A binder for this site had to satisfy a surface where arginines and aspartates lie beside exposed hydrophobic side chains, pairing with the charges while covering the greasy patches. The target was an A-factor biosynthesis hotdog domain-containing protein from Streptomycetaceae, and the binder was a 90-residue miniprotein. All structures and binding effects described here were predicted, not measured.

Target: MHQPAVLPVAAFSSARPALPERLRLSYLQAVPRHMVHRAAIAEVFLTDAVRTGEHSFLVAAQWPRDHALYSPGSDGTSDPLLFMETIRQALVYLAHAHYDVPLTHRFIGFDAEFEITDPAALRVGGEPAPLVLEARWTWVGNRPPNRFGMRLDVVLTVGDRACGRGALHVVAVDDKRYAMLRGRGAGPREGAAAGPAPRTLQRVHPSAVGRLRAKDSVLVRERTDGPWQLLIDVEHPIFFDHPCDHVPLMVTLEGFRQLGHLLLHPAAQASGTGYTLLGMEADCLAFGELDQPIDLVVRERVPDPASGRTRLTLDAVQGGTPLATCRSMWAAVAHRAAVPLPA

Starting binder: MEEEELEDLKDMVKDFADFFFRFPRVVFGDKKEKKRLKKEKAKVHKAIKKIESLEDLKEFFDDLDKRFDKKKKKLNKKYKKRLKKEKKKR

Predicted complex (target, then binder):
Amino acid sequence: MHQPAVLPVAAFSSARPALPERLRLSYLQAVPRHMVHRAAIAEVFLTDAVRTGEHSFLVAAQWPRDHALYSPGSDGTSDPLLFMETIRQALVYLAHAHYDVPLTHRFIGFDAEFEITDPAALRVGGEPAPLVLEARWTWVGNRPPNRFGMRLDVVLTVGDRACGRGALHVVAVDDKRYAMLRGRGAGPREGAAAGPAPRTLQRVHPSAVGRLRAKDSVLVRERTDGPWQLLIDVEHPIFFDHPCDHVPLMVTLEGFRQLGHLLLHPAAQASGTGYTLLGMEADCLAFGELDQPIDLVVRERVPDPASGRTRLTLDAVQGGTPLATCRSMWAAVAHRAAVPLPA
Amino acid sequence: MEEEELEDLKDMVKDFADFFFRFPRVVFGDKKEKKRLKKEKAKVHKAIKKIESLEDLKEFFDDLDKRFDKKKKKLNKKYKKRLKKEKKKR
Repeated sequence: MHQPAVLPVAAFSSARPALPERLRLSYLQAVPRHMVHRAAIAEVFLTDAVRTGEHSFLVAAQWPRDHALYSPGSDGTSDPLLFMETIRQALVYLAHAHYDVPLTHRFIGFDAEFEITDPAALRVGGEPAPLVLEARWTWVGNRPPNRFGMRLDVVLTVGDRACGRGALHVVAVDDKRYAMLRGRGAGPREGAAAGPAPRTLQRVHPSAVGRLRAKDSVLVRERTDGPWQLLIDVEHPIFFDHPCDHVPLMVTLEGFRQLGHLLLHPAAQASGTGYTLLGMEADCLAFGELDQPIDLVVRERVPDPASGRTRLTLDAVQGGTPLATCRSMWAAVAHRAAVPLPA
Repeated sequence: MEEEELEDLKDMVKDFADFFFRFPRVVFGDKKEKKRLKKEKAKVHKAIKKIESLEDLKEFFDDLDKRFDKKKKKLNKKYKKRLKKEKKKR
């Protein structure tokens, strides 16, 4: 990389961060939890942020080597949804800390995407590695002080290796606008809802959806020939770390991730081949209501034998209305044989 | 005061419309349909700009809400038909 002595402002959008700016980042403690909309300190991954230009930042984070929900995959790499949650926390933090978006504003996710471009860099080592998001902020239809339209684009670096990219588009609105959108744009349900029927259904075994604990399986099915459904467990300590009035973005993405895992790891499959999630591109189209069934629909499954990748297109549907759609990319990975214990 | 209240409500009605237009754009939008929807959204924004009273804007908002609800039902039917076609291709 070459940095000329005189750079125009626009050129910084493509340049690598200077070493002194990375050295200004602290990994000593989490940012205040309310600045990332988390109630539990343990769920805050961000540790610092420094401004590097008018709308550019370096954001520091640290992932636990073993997270209760986002545990390492069978290939020993960090769960890709840790990356997406980190992007969400980065956008929220920058909005409040660097752009003075009021803490009372309600944040609505519009679209989210991430790609892991070098999965090997996410291998969990013997110590937590510092990570950096090289972040660029864009206003999208911003009308302060009542409405903030925000897009954050990031490049993930672990150590010296750029290994992922992502983006999140969020709109933050005051309570008046939020109430209007909820009242007129609420989910398709009209009249009395059936009780929370999916809570009475047996969860798919967590190993079949790539999770470790029964409470973390969010995939259910009423009948063997019926639709897959997303279980909304409002008592889940991580998904519902604090009360929400609609289905959070990260819950919807987990549903898509779990169904994708299930479809690509059939129970009768030999243990020699698995899949790892390389990325997601999700669009949020409507509020998901917590007390109505949500169907997870497989729209497309497109394998590519030449690359060993499979693209899935999945929809979340409530009351006949699509709430969200997600295109995900999965790569085939040879499943490791059992590793002999050292002598 | 009242003029600020009018402009605030206009912004809210624009947000309502923008939120609605995401559904057909994302689910059904090829290049031609995305262009058509952009023009339709612009017409709604232009109509909002011309309104000069809170009473007229509230009536416009209620009418828009009803029109969008009807269109949402049609879009849901179109989505169901698309899913049936996709299922047959599998």

The binder's helix 1 ran from the target's basic cluster (R143, R147, K176, R177), past M180 and F110, to D283 and L285. Helix 3 reached from target R184 to the strands carrying V297 and D315. Each step edited the best design so far, called the parent, and was compared with it.

The first step was F19G/Y79W, and predicted binding worsened sharply. In helix 1, F19 had rested on target F110, A286 and F287. In helix 3, Y79 had hydrogen-bonded to target D315 and lain against V317 and P322. Glycine removed one ring and tryptophan replaced the phenol with a bulkier one, but no reliable pose emerged to separate their effects.

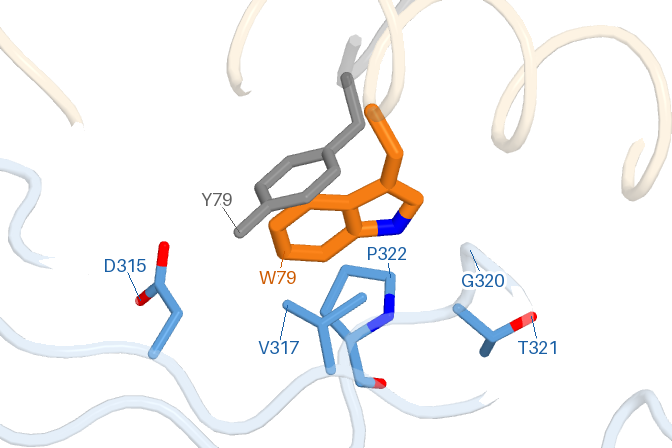
Y79W, overlaid on the parent's pose near target D315, V317 and P322, with the old side chain gray, the new one orange and target residues blue. The close-ups each come from a single predicted structure, whose polar contacts are dashed; the description keeps to bonds found in a majority of the models.

With M12I/N76Q, the modelled complex seemed more loosely bound. I12 in helix 1 kept methionine's contacts with target K176, R177 and M180. Q76 in helix 3 kept the hydrogen bond to target T321 and also touched G320. The losses lay elsewhere, including binder D15's salt bridge to target R177, so the new shapes may have shifted the fit.

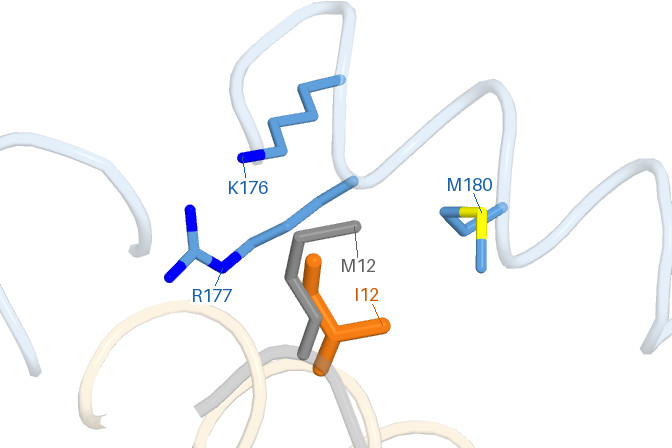
M12I beside target K176, R177 and M180.

For F19G/E86D, predicted affinity fell steeply. Binder position 86 only grazed target R299 with either acid, whereas G19 made no lasting contact. Lost hydrophobic cover over target F110, perhaps compounded by glycine's poor helix propensity, was the likelier cause.

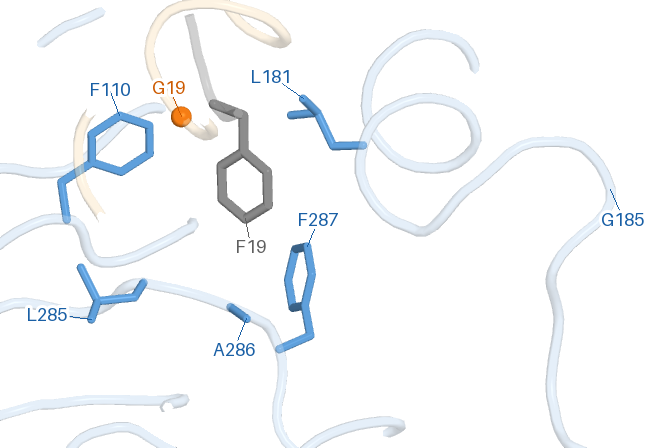
F19G near target F110, A286 and F287.

In the D15Q/F16I variant, computed recognition of the target was much poorer. D15 had formed salt bridges with target R143, R147 and R177, and its helix 1 neighbor F16 had covered M180 and R184. A charge and a ring disappeared together, and without a dependable pose neither could be singled out.

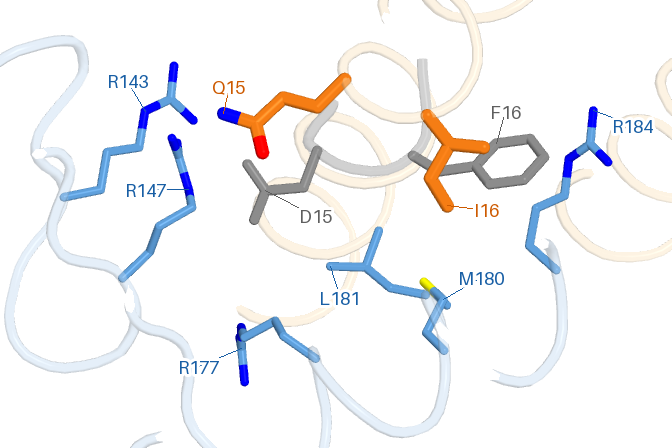
D15Q/F16I among target R143, R147, R177, M180 and R184.

When D11Y/R22H was introduced, the predicted complex was far weaker. Y11 exchanged a salt bridge with target R143 for packing on R143 and R147 and a hydrogen bond to the G141 backbone. Further along helix 1, R22 had paired with target D111 and D283, leaned on F110 and hydrogen-bonded to the backbones of F110 and C284. Histidine, shorter and mostly neutral, touched only target L285, and losing that network probably mattered.

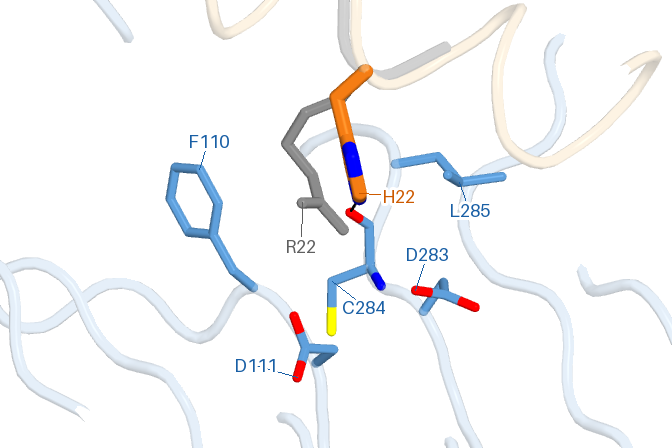
R22H near target F110, D111, D283, C284 and L285.

The computed verdict on D15P/D65G was much worse binding, with no trustworthy pose. The edits removed acids facing the target's arginine cluster and, from helix 3, its R184. Proline and glycine also tend to destabilize helices, so the binder's fold may have suffered.

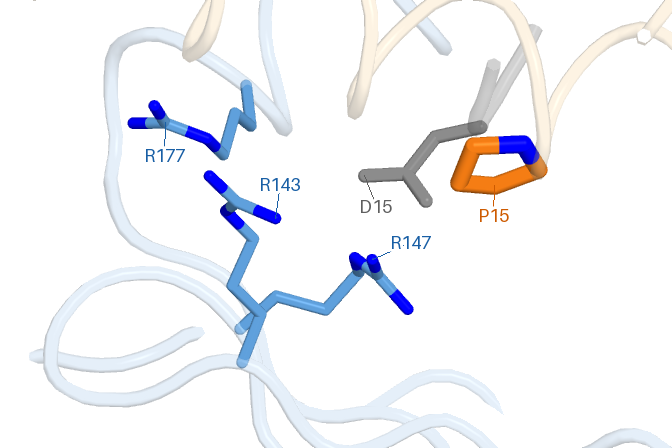
D15P facing target R143, R147 and R177.

With D8N/Y79K, the modelled complex seemed far looser. D8, early in helix 1, had formed salt bridges with target K176 and R177, which neutral asparagine cannot do. Lysine might pair with target D315 but lacks tyrosine's flat packing surface. The pose was too uncertain to test either idea.

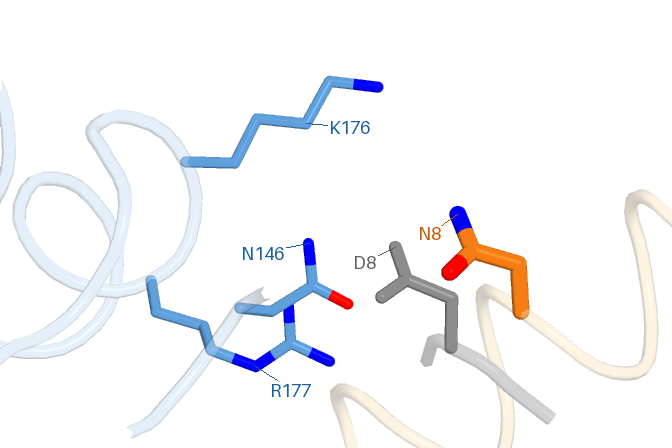
D8N near target N146, K176 and R177.

For D11S/F16I, predicted affinity dropped greatly. S11 traded the salt bridge with target R143 for a hydrogen bond to R177. I16 touched target M180 and L181 but left R184, which also lost its salt bridge with binder D62. The ring may have helped hold that arginine in place.

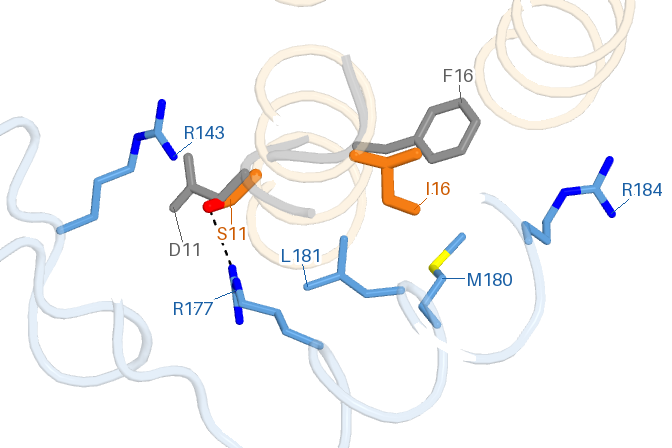
D11S/F16I with target R143, R177, M180, L181 and R184.

In the D11S/N76Q variant, modelled recognition was poorer. Serine hydrogen-bonded to target R143 and R177 without offsetting their charge, while Q76 again reached target G320 and T321. The decline was milder than when D11S accompanied F16I, suggesting that F16I was the costlier partner.

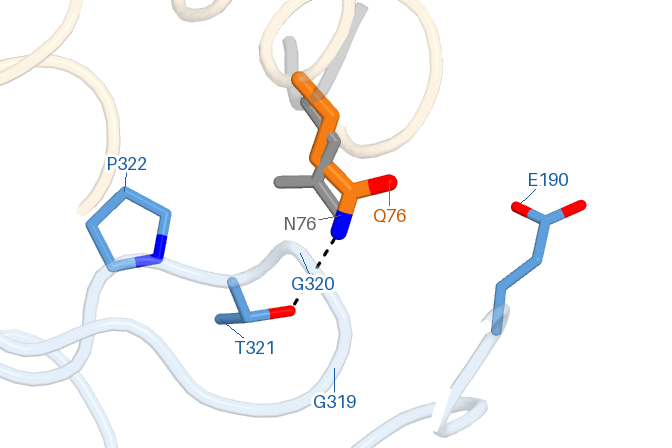
N76Q beside target G320, T321 and P322.

When R22L/D65N was introduced, the computed complex was much weaker. L22 still touched target F110 but could form neither salt bridges nor side-chain hydrogen bonds. N65 hardly reached target R184. Charge pairing was thus lost on both helices, a plausible source of the decline.

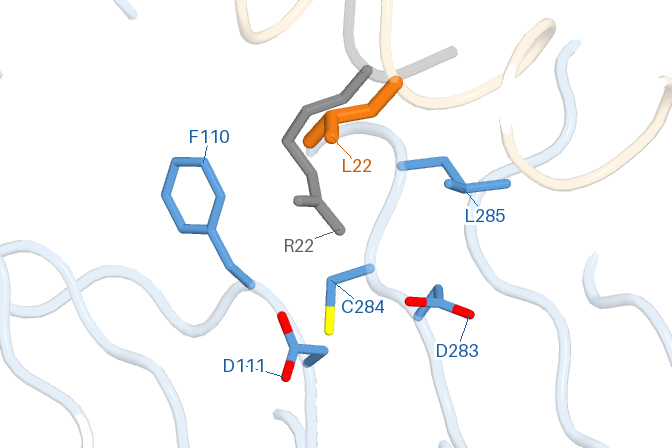
R22L near target F110, D111 and D283.

The predicted verdict on F16I/R22Q was, again, far worse binding. Q22 packed against target F110 and L285 and kept the backbone hydrogen bond to C284, but formed no salt bridge. I16 retained both of phenylalanine's partners, yet binder D62 again lost target R184. Polarity alone seemed a poor substitute for charge at 22, although F16I confounded the comparison.

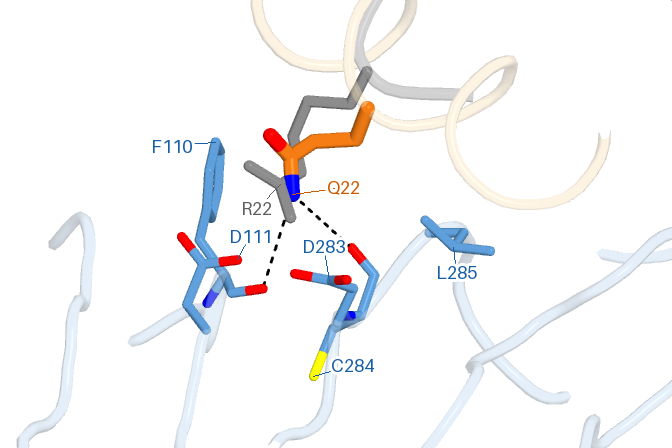
R22Q near target F110, D283, C284 and L285.

With M12Q/V27L, the modelled complex seemed more tightly bound. V27 in helix 1 had scarcely reached target L285, while the longer leucine packed on both L285 and P322. Q12 stayed against target R177 and M180, and binder D11 gained a salt bridge to R177. Fuller hydrophobic cover and a polar residue beside the basic cluster could each have helped. Both edits entered the parent.

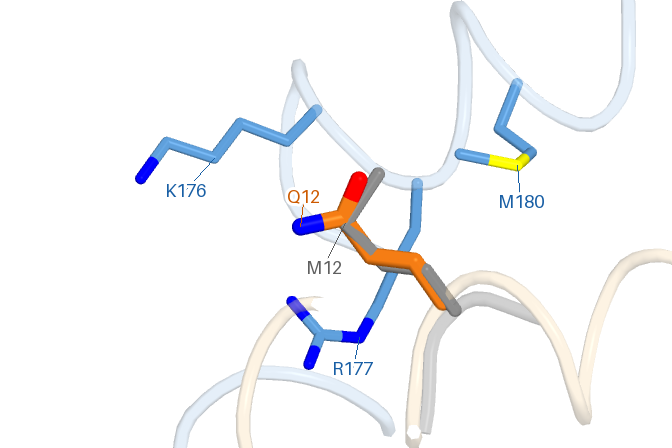
M12Q beside target K176, R177 and M180.

For F19L/L83V, predicted affinity stayed about level, and the parent was kept. In this parent, F19 touched target F110, L181 and F287, whereas leucine touched only L181. V83 in helix 3 preserved contacts with target V297 and R299. Unlike glycine, a smaller hydrophobic side chain at 19 appeared tolerable.

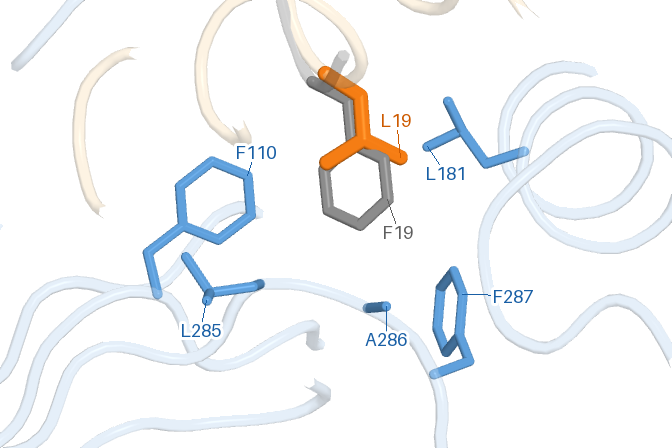
F19L near target F110, L181 and F287.

In the D15L/R22K variant, computed recognition was better, and both edits were carried forward. L15 gave up three salt bridges to lie against target R147, R177 and L181, while binder D8 picked up R143 and D11 switched from R143 to R147. K22 lost target D111 but kept the D283 salt bridge and both backbone hydrogen bonds. Leucine probably suited the arginines' aliphatic stems, with neighboring acids handling their charges, though neither edit was tested alone.

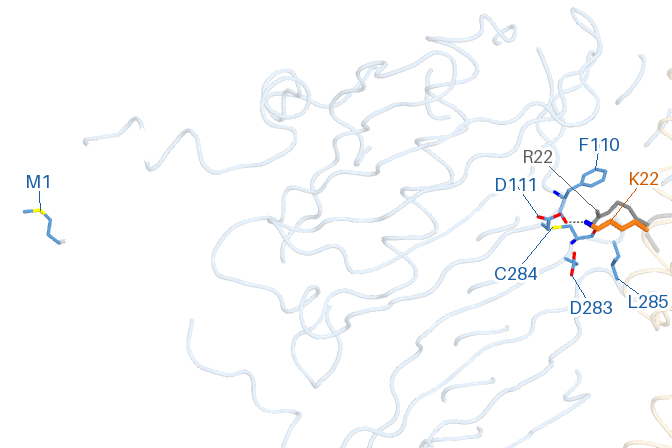
R22K near target F110, D111, D283, C284 and L285.

When F23Y/D65S was introduced, the predicted complex was essentially no different, so the parent stood. Y23 in helix 1 matched phenylalanine's contacts with target L285, T321 and P322. S65 lost the salt bridge to target R184, hinting that the earlier declines involving position 65 owed more to the accompanying edits.

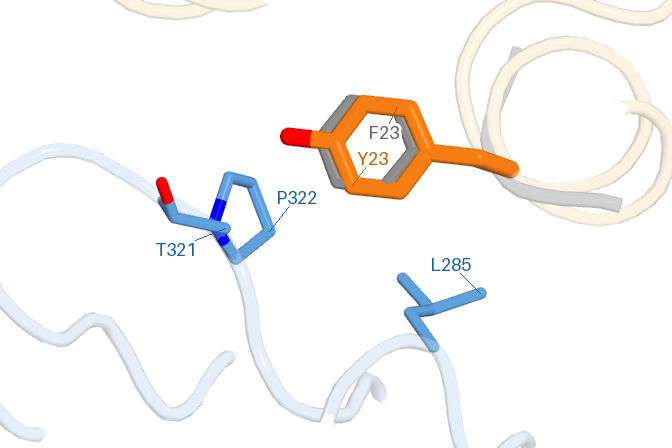
F23Y against target L285, T321 and P322.

The best design therefore carried M12Q/D15L/R22K/V27L. Its predicted binding was far better than the starting binder's, and its interface was modelled with confidence.

Final binder: MEEEELEDLKDQVKLFADFFFKFPRVLFGDKKEKKRLKKEKAKVHKAIKKIESLEDLKEFFDDLDKRFDKKKKKLNKKYKKRLKKEKKKR

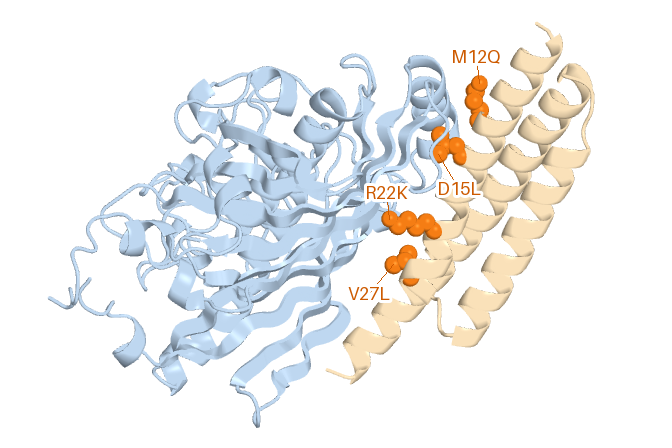
The final complex, with the target pale blue, the binder pale orange and side chains that differ from the start as orange spheres.

Overall, the predictions favored acids at binder positions 8 and 11 against the target's basic cluster, with glutamine at 12 and leucine at 15 alongside. They favored a long cation at 22, able to reach target D283 and the nearby backbone. Hydrophobic cover came from phenylalanine at 16 over target M180 and R184, phenylalanine or leucine at 19, and an aromatic at 23 with leucine at 27 over target L285 and P322. On helix 3, the best design kept D62 paired with target R184, N76 with T321 and Y79 with D315, while the acid at 65 appeared dispensable. Since edits always came in pairs, the warnings remain inferences: the predictions disfavored glycine at 19, isoleucine at 16, glutamine at 76, neutral residues at 22 and proline within helix 1.